Shaping a nanobody against a SUF system NifU family Fe-S cluster assembly protein

The nanobody covers a patch of helices and neighboring loops where aromatic and aliphatic side chains mix with polar ones. This surface belongs to the target, a SUF system NifU family Fe-S cluster assembly protein from the Patescibacteria group.

Target sequence: MNIYQEKILDHYHKPHNYGEITNPTHAHSANNPTCGDKINITAIVKDNVITDLKFTGEGCAISQASASIVTDEIIGKTITEVMKIDHEKIIELLGVNVGMGRIRCALLGIQTIQKALKQKQS

Starting nanobody sequence: EVQLVESGGGLVQPGGSLRLSCAASGGTISDGGVGWFRQAPGKEREFVAAILIDLGVTAYADSVKGRFTISADNSKNTAYLQMNSLKPEDTAVYYCAKFLRGGRYDWGQGTLVTVSS

Modelled complex:
Amino acid sequence: MNIYQEKILDHYHKPHNYGEITNPTHAHSANNPTCGDKINITAIVKDNVITDLKFTGEGCAISQASASIVTDEIIGKTITEVMKIDHEKIIELLGVNVGMGRIRCALLGIQTIQKALKQKQS
Amino acid sequence: EVQLVESGGGLVQPGGSLRLSCAASGGTISDGGVGWFRQAPGKEREFVAAILIDLGVTAYADSVKGRFTISADNSKNTAYLQMNSLKPEDTAVYYCAKFLRGGRYDWGQGTLVTVSS
């Protein structure tokens, strides 16, 4: 239950899909030197569909909340659908105006996910 | 751990105003969320207001919307709660909190606000 009635605060304080998947099919880790943020992605993809997705990370509120929000959006979608997610969709999902100095923080989650999905783990 | 010290509480008449301050030390508040909770005698602590400082995003409990305003001054590492149009039901100990991951908080010691004629 979102006691704050504010999506970003809730996702920052109590992130969804937080953790690490054991034996993932896809994984990637990235950082944003501008914010000092770090995001680690693990995922299970079956028949081109993301069936499970988790993240861990550190950093500013926007990067961590964005990753949480985006993981909720992505579970159940195909890799093809996820690769079409652009900057405008991320801003729409966040529901707030981010400045140019913070746009990289807001995009770290989706970019890390997209990189993870480009290559299956060996 | 960030240490939080509240100030600005006191006795005020209904309809009056107070401004609470939450000064932080041993860490910054600008990298995350900070907010205010309150606890009236015999009741559970309840959420009042919060701000995600880098984004300027605020949230308020329905009971205080339009009357209370949360803000922050990063140069002073301090958050504020401007309380206007105070009512007797606003009487409580007000606690500042820094929001931590996993649903945890760093808490201040509290400052008493009494609204009485």
């Amino acid at each position: 239950m979102n006691i704050y009635q504010e999506k970003i605060l809730d996702h920052y304080h109590k992130p969804h899909n937080y953790g690490e998947i054991t034996n993932p099919t896809h994984a990637h880790s990235a950082n944003n030197p501008t914010c000092g943020d770090k995001i680690n992605i693990t995922a299970i993809v079956k028949d081109n569909v993301i069936t499970d997705l988790k993240f861990t990370g550190e950093g500013c509120a926007i990067s961590q909340a964005s990753a949480s929000i985006v993981t909720d959006e992505i579970i159940g979608k195909t890799i093809t659908e996820v690769m079409k997610i652009d900057h405008e969709k991320i801003i729409e999902l966040l529901g707030v105006n981010v400045g140019m100095g913070r746009i990289r923080c807001a995009l770290l989650g989706i970019q890390t996910i997209q990189k993870a999905l480009k290559q299956k783990q060996s | 751990e960030v240490q939080l010290v509240e100030s600005g509480g006191g006795l005020v008449q209904p309809g009056g105003s107070l401004r609470l301050s939450c000064a932080a030390s041993g860490g910054t508040i600008s990298d995350g969320g900070v907010g205010w909770f309150r606890q009236a005698p015999g009741k559970e602590r309840e959420f009042v207001a919060a701000i995600l400082i880098d984004l300027g995003v605020t949230a308020y409990a329905d009971s205080v919307k339009g009357r209370f305003t949360i803000s922050a001054d990063n140069s002073k590492n301090t958050a504020y709660l401007q309380m206007n149009s105070l009512k007797p039901e606003d009487t409580a100990v007000y606690y500042c909190a820094k929001f931590l991951r996993g649903g945890r908080y760093d808490w201040g010691q509290g400052t008493l606000v009494t609204v009485s004629s």

Every complex here is a computed model, and every binding outcome is a prediction drawn from such models rather than a measurement. Residues are numbered sequentially along each chain, without an antibody numbering scheme. Each candidate makes a change to the baseline, the best binder so far, whose binding loops are called CDR1, CDR2 and CDR3.

Problem. Binder Phe99, in CDR3, rests against target Tyr4 and His13. Could Phe99Asp cost the binder some of its grip?

Solution. Yes, the predicted grip loosens. The candidate has no reliably modeled pose, but a small, charged carboxylate is probably a poor substitute for a ring lying against other rings.

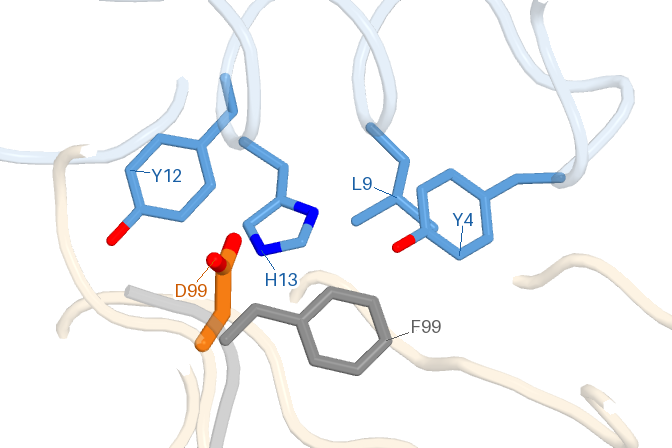
Phe99Asp is overlaid on the baseline pose, with the old side chain gray, the new one orange, and target Tyr4, Leu9, Tyr12 and His13 blue. Throughout, dashed lines are the polar contacts of just the one model drawn; the description keeps to bonds found in a majority of the models.

Problem. Binder Arg101, in CDR3, lies against target Gln64 and hydrogen bonds to it. Would Arg101Gly make a stronger or a weaker candidate?

Solution. Weaker, the prediction suggests. Its placement on the target is uncertain. Glycine has no side chain to reach Gln64, which may account for the loss.

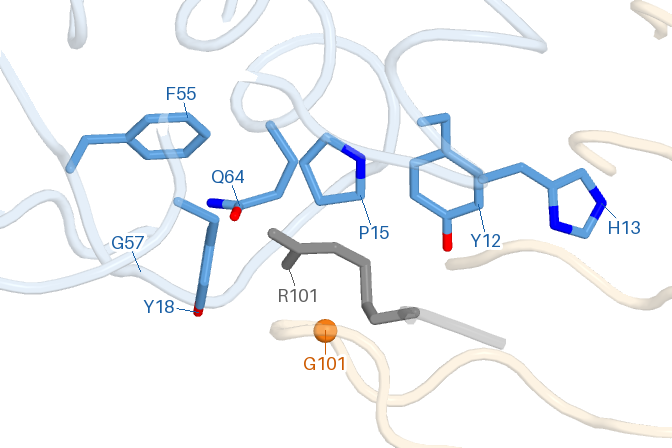
Arg101Gly is shown with target Tyr12, Pro15, Tyr18 and Gln64.

Problem. Binder Tyr105, in CDR3, leans on target His13. Is Tyr105Lys beneficial, detrimental or neutral?

Solution. Detrimental to predicted binding. No dependable pose emerges, though a flexible, charged lysine plausibly lacks the flat face that tyrosine offers the histidine.

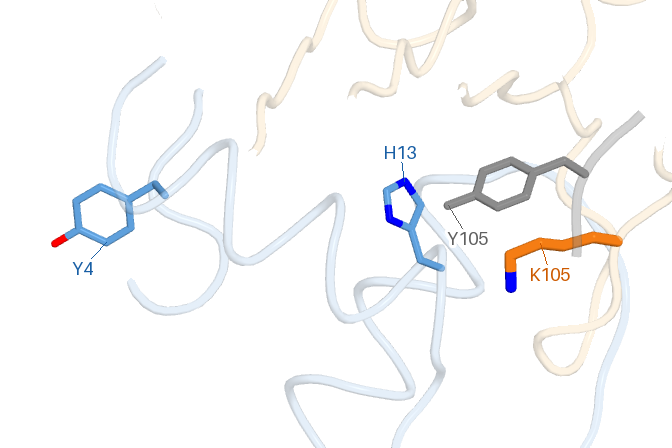
Tyr105Lys appears beside target Tyr4 and His13.

Problem. Phe99Asn puts a neutral amide in place of the binder ring that meets target Tyr4 and His13. How does its affinity compare with the baseline's?

Solution. It is predicted to fall far short, and its contacts cannot be assigned with confidence. Since asparagine is uncharged, losing the ring seems a better explanation at this position than charge alone.

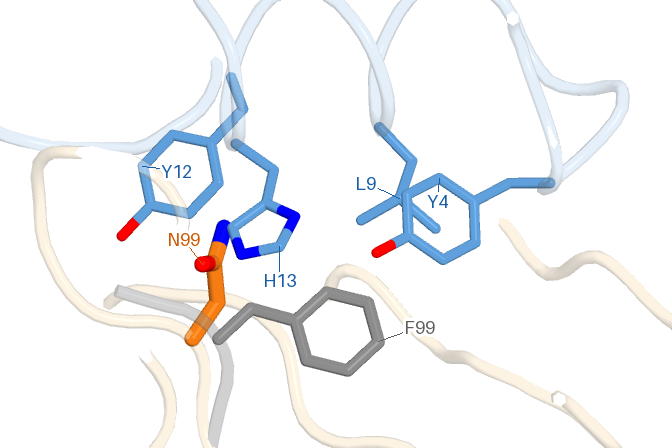
Phe99Asn is overlaid on the baseline pose near target Tyr4 and His13.

Problem. Phe99Gly removes the same binder side chain from beside target Tyr4 and His13 altogether. Could this weaken the hold?

Solution. Yes, the computed hold weakens greatly, with no trustworthy pose. Glycine probably leaves a gap and makes CDR3 more mobile.

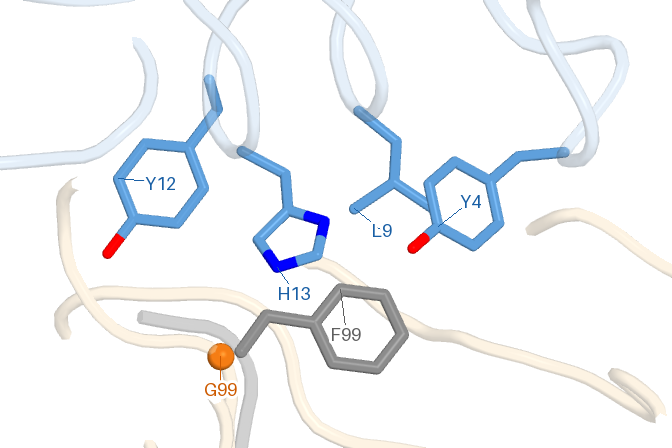
Phe99Gly is laid onto the baseline pose with target Tyr4, Leu9, Tyr12 and His13.

Problem. Phe99Met gives the binder a flexible, nonpolar chain where its ring touches target Tyr4 and His13. Is this candidate stronger or weaker?

Solution. Weaker, by prediction, and again its position is unresolved. Hydrophobic character alone appears insufficient, so the ring's flat, rigid shape may matter.

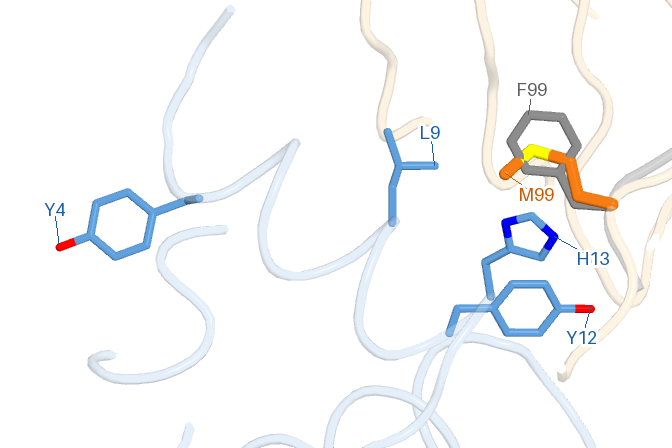
Phe99Met is drawn with target Tyr4, Leu9, Tyr12 and His13.

Problem. Binder Gly103, in CDR3, shares a backbone-to-backbone hydrogen bond with target His13. Which label fits Gly103Tyr: beneficial, detrimental or neutral?

Solution. Detrimental, as computed. The pose is too uncertain to interpret, but the loop may need a backbone shape that glycine adopts more easily.

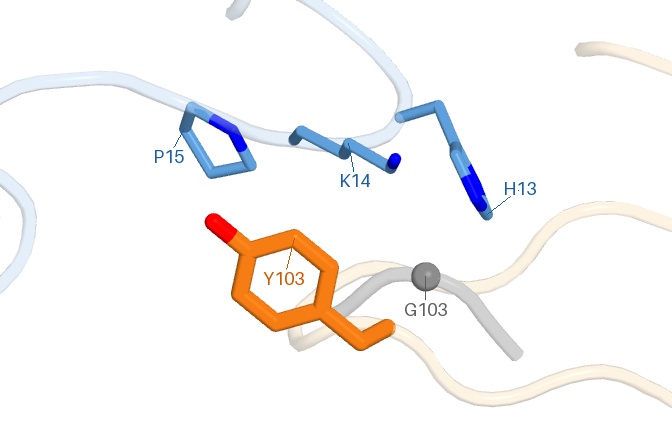
Gly103Tyr is shown near target His13, Lys14 and Pro15.

Problem. Binder Gly102, in CDR3, also bonds through its backbone to that of target His13. How does Gly102Lys compare in affinity with the baseline, still the starting design?

Solution. It outperforms the baseline in predicted affinity and is carried forward. Lysine keeps the hydrogen bond and reaches target Tyr18. The hydrocarbon part of its side chain likely helps by covering aromatic surface.

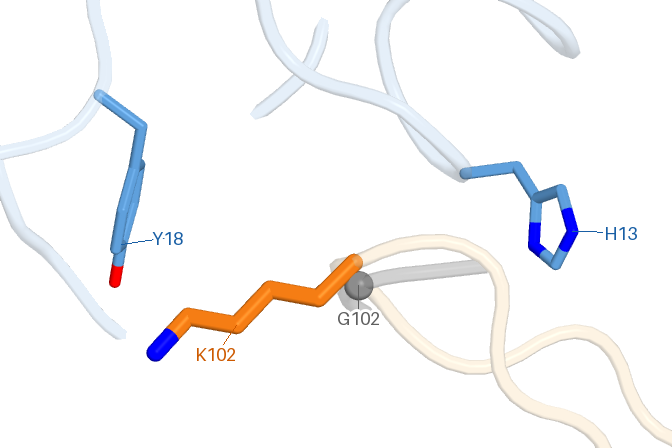
Gly102Lys appears with target His13 and Tyr18.

Problem. Binder Gly33, in CDR1, only grazes target Leu9 and Tyr12. Could Gly33Val cost the binder some grip?

Solution. No, the modeled grip tightens, and Val33 joins Lys102 in the baseline. Valine nestles against both helix residues, probably filling a hydrophobic gap. Elsewhere, binder Asp31, Asp54 and Val57 gain contact with target Cys60, Ile62 and Ile8 respectively, while binder Phe99 parts from target Leu9.

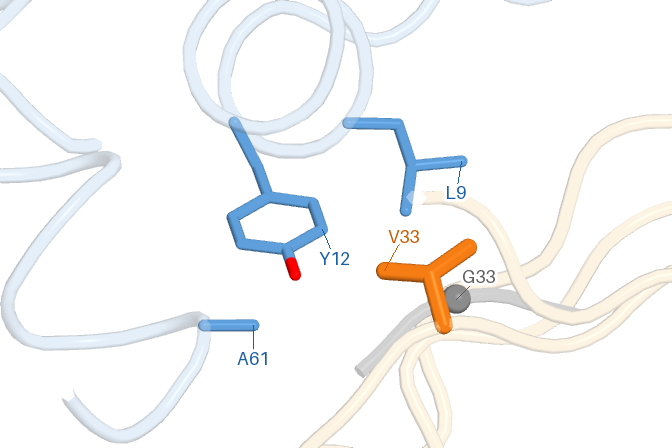
Gly33Val is drawn with target Leu9, Tyr12 and Ala61.

Problem. In this baseline, binder Tyr105 both touches target His13 and hydrogen bonds to it. Would Tyr105Trp bind more strongly or more weakly?

Solution. Far more weakly, it is predicted, with no reliable pose. Tryptophan is aromatic, but its greater bulk and lack of a hydroxyl may spoil the fit to the histidine.

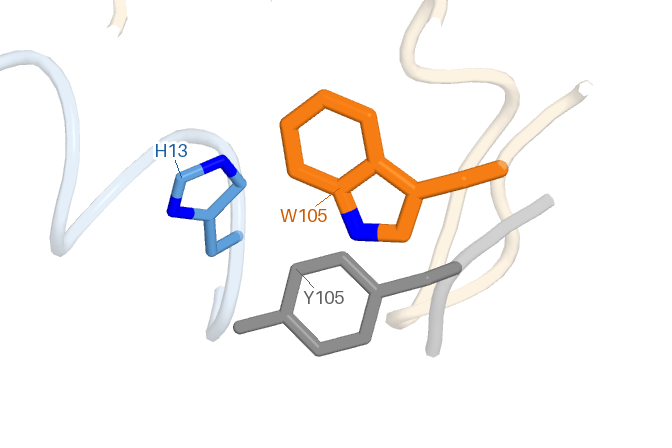
Tyr105Trp is shown beside target His13.

Problem. Binder Phe99 now sits against target Ile3 and His13. On this baseline, is Phe99Asp beneficial, detrimental or neutral?

Solution. Detrimental, by prediction. The binder takes a different pose, in which Asp99 forms a salt bridge with target Arg104. That charge pair apparently cannot make up for the arrangement the ring supports.

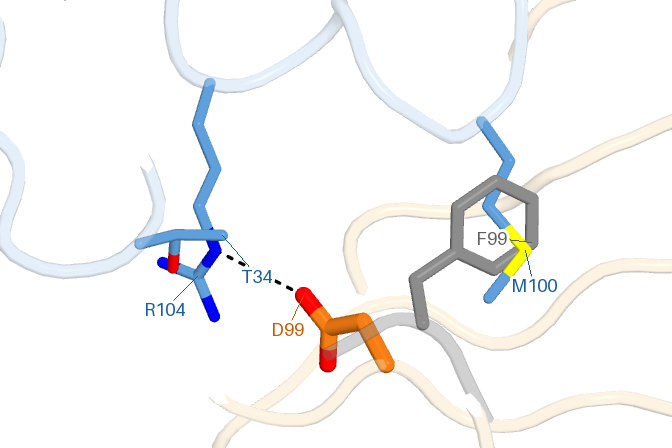
Phe99Asp is shown with the baseline binder laid onto the new pose, near target Thr34, Met100 and Arg104.

Problem. Binder Leu55, in CDR2, contacts target Ile62 and Val98. Where does Leu55Asp stand in affinity relative to the baseline?

Solution. Its computed affinity falls far short. Aspartate still touches Ile62 and forms a salt bridge with target Arg102, but loses Val98. Binder Arg101 gains a hydrogen bond to the backbone of target Tyr12, while the packing that binder Asp31, Asp54 and Val57 gained with Gly33Val disappears. Placing a charge on this greasy patch likely costs more than the new bonds return.

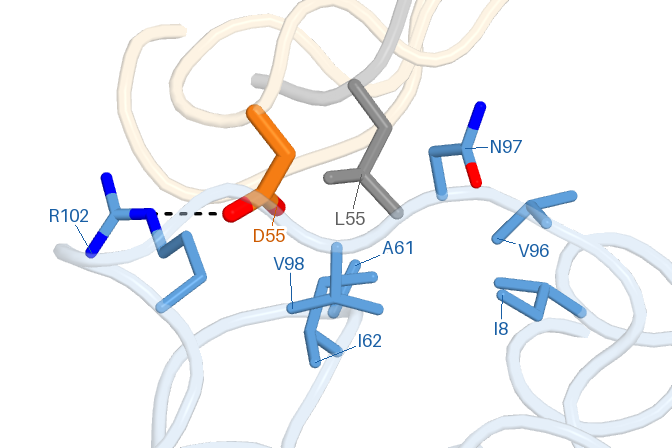
Leu55Asp appears among target Ile8, Ile62, Val98 and Arg102.

Problem. Binder Gly103 still makes its backbone bond to target His13. Could Gly103Tyr loosen the grip with Val33 and Lys102 in place?

Solution. Yes, the grip is expected to loosen. The bond survives, tyrosine meets target Lys14, and binder Arg101 adds packing against target Gln64. These contacts do not explain the loss; strain in the loop is one possibility.

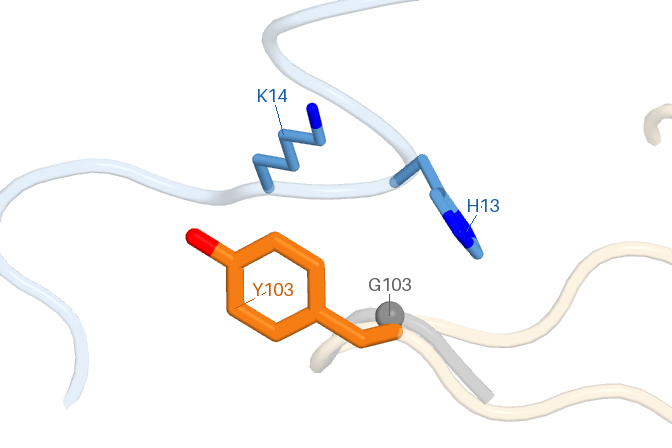
Gly103Tyr is drawn beside target His13 and Lys14.

Problem. Binder Lys102 bonds to the backbone of target His13 and lies against target Tyr18. Would Lys102Phe make a stronger or a weaker candidate?

Solution. Stronger, the models suggest, so Phe102 enters the baseline alongside Val33. It keeps the backbone bond and covers target Pro15 as well as Tyr18. Aromatic rings pair well with both proline and tyrosine, a likely source of the gain. Binder Phe99 also regains target Tyr4, while binder Val57 loses target Ile8.

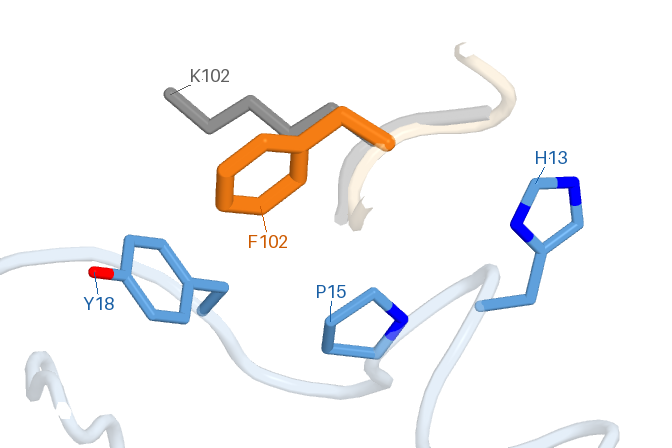
Lys102Phe is shown with target His13, Pro15 and Tyr18.

Problem. Tyr105Ser keeps a hydroxyl but removes the ring where the binder touches and hydrogen bonds to target His13. Is the change beneficial, detrimental or neutral?

Solution. Detrimental to modeled binding. Serine only brushes His13 and seems too short to supply either the packing or the bond.

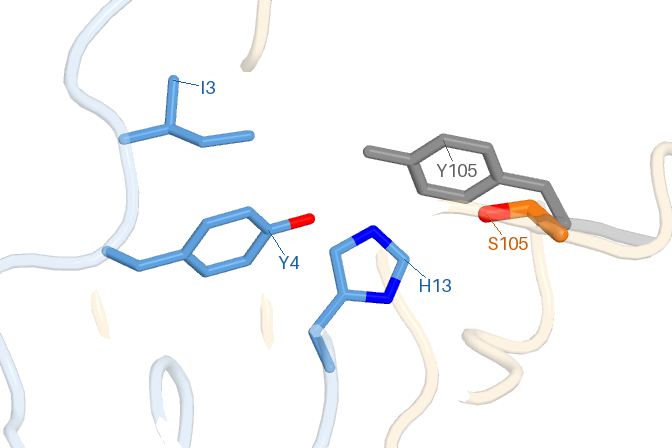
Tyr105Ser appears near target Ile3, Tyr4 and His13.

Problem. Binder Arg101 now lies along target Tyr12, Pro15 and Tyr18, and hydrogen bonds to target Gln64 and the backbone of Gly57. How does Arg101Gly compare with this baseline in affinity?

Solution. It is predicted to fall far below it, and no credible pose is found. Arginine combines a long packing surface with a tip rich in hydrogen bond donors, so removing it probably takes away a central anchor.

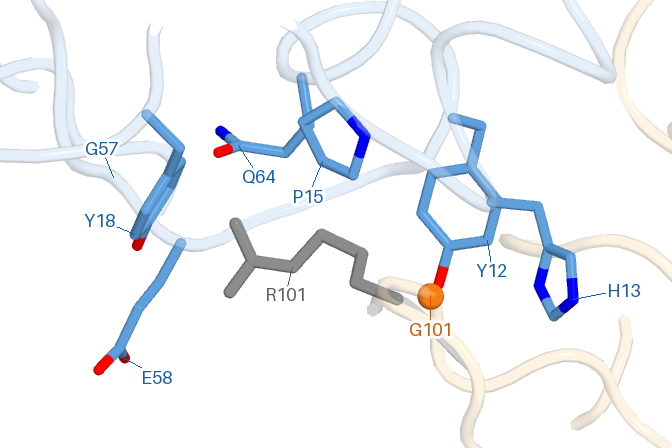
Arg101Gly is overlaid on the baseline pose with target Tyr12, Pro15, Tyr18, Gly57 and Gln64.

Problem. Binder Asp31, in CDR1, touches target Cys60 and shares a backbone hydrogen bond with target Ala61. Could Asp31Glu cost any grip?

Solution. No, the predicted grip stays about as before, and the baseline keeps Asp31. Glutamate preserves both interactions, and binder Val57 picks up target Ile8. A bond between backbones plausibly depends little on a slightly longer side chain.

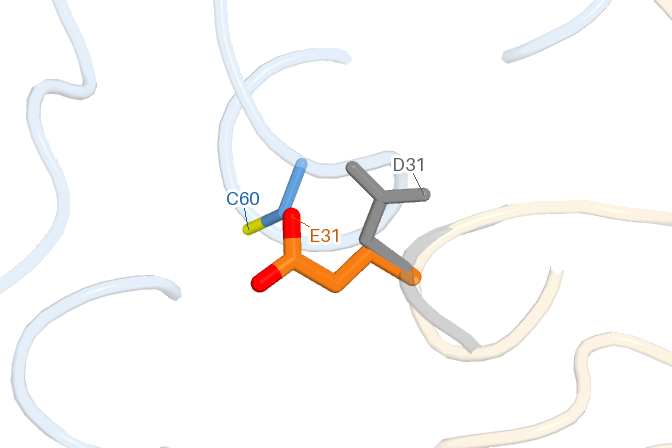
Asp31Glu is drawn next to target Cys60.

Problem. Leu55Ile changes the branching of the binder side chain that meets target Ile62 and Val98. Is this candidate stronger or weaker?

Solution. Neither; it seems equivalent in the prediction, and Leu55 stays. Isoleucine holds both contacts and adds target Arg102, while binder Leu52 reaches target Ile62. The patch appears to accept either nonpolar shape.

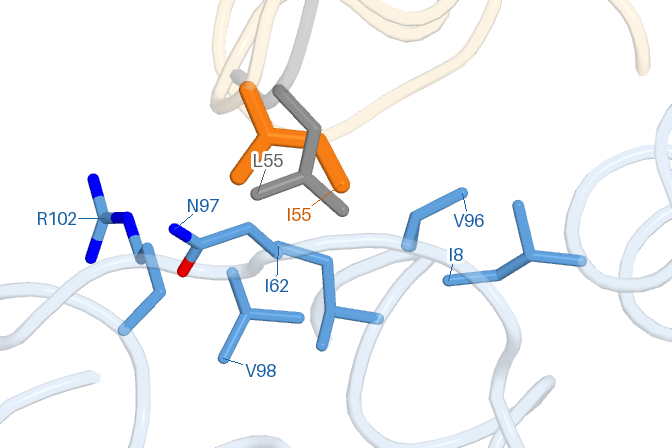
Leu55Ile is shown among target Ile62, Val98 and Arg102.

Problem. Binder Phe102 covers target Pro15 and Tyr18 and bonds to the backbone of target His13. Which label suits Phe102Arg: beneficial, detrimental or neutral?

Solution. Detrimental, by a large predicted margin. Arginine retains the backbone bond but loses both packing partners. Binder Phe47 gains target Met1 and Asn2, and binder Phe99 trades target Tyr4 for Ile3. Since the similarly charged lysine improves on glycine here, lost packing is a likelier cause than charge alone.

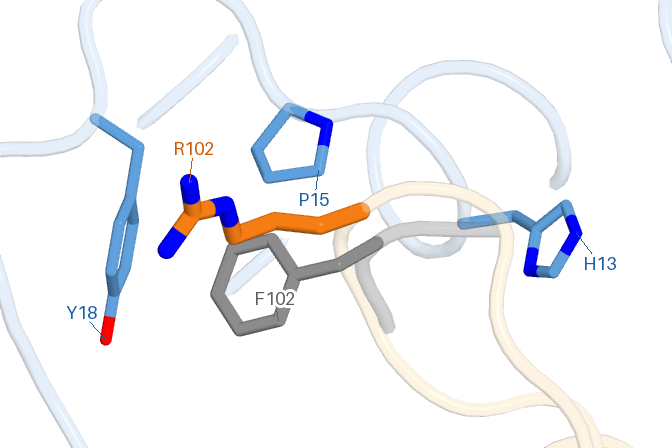
Phe102Arg appears with target His13, Pro15 and Tyr18.

The best design overall carries Gly33Val and Gly102Phe, the latter reached by way of lysine. It is predicted to bind far better than the starting nanobody, and its interface is modeled with confidence.

Final sequence: EVQLVESGGGLVQPGGSLRLSCAASGGTISDGVVGWFRQAPGKEREFVAAILIDLGVTAYADSVKGRFTISADNSKNTAYLQMNSLKPEDTAVYYCAKFLRFGRYDWGQGTLVTVSS

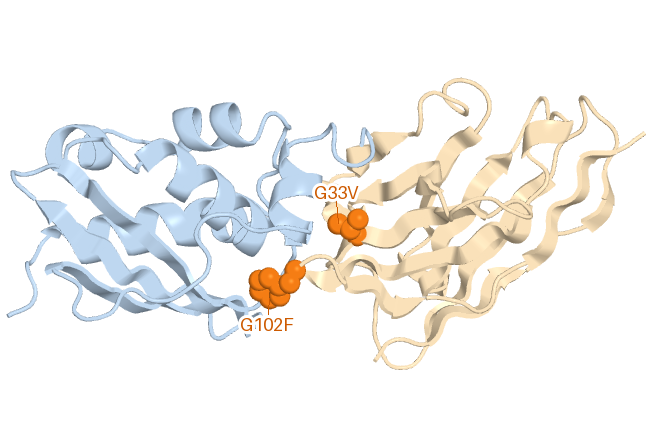
The whole final complex shows the target in pale blue and the binder in pale orange, with the side chains of binder Val33 and Phe102 as orange spheres.

The predictions favor a binder whose CDR3 surrounds target His13, with backbone hydrogen bonds from binder positions 100, 102 and 103 and the rings of Phe99 and Tyr105 alongside. They favor arginine at binder position 101, reaching target Gly57 and Gln64, and phenylalanine at 102, covering target Pro15 and Tyr18. In the other loops, they favor a small hydrophobic valine at 33 against target Leu9 and Tyr12, and leucine or isoleucine at 55 against target Ile62 and Val98. Either acidic residue serves at binder position 31.

The same predictions argue against trading binder Phe99 for a small, polar or flexible residue, removing the side chain of Arg101, putting arginine at 102 or a bulky tyrosine at 103, and replacing Tyr105 with lysine, serine or tryptophan. They also disfavor giving up nonpolar packing at binder positions 55 and 99 for an aspartate, even when it finds a salt bridge.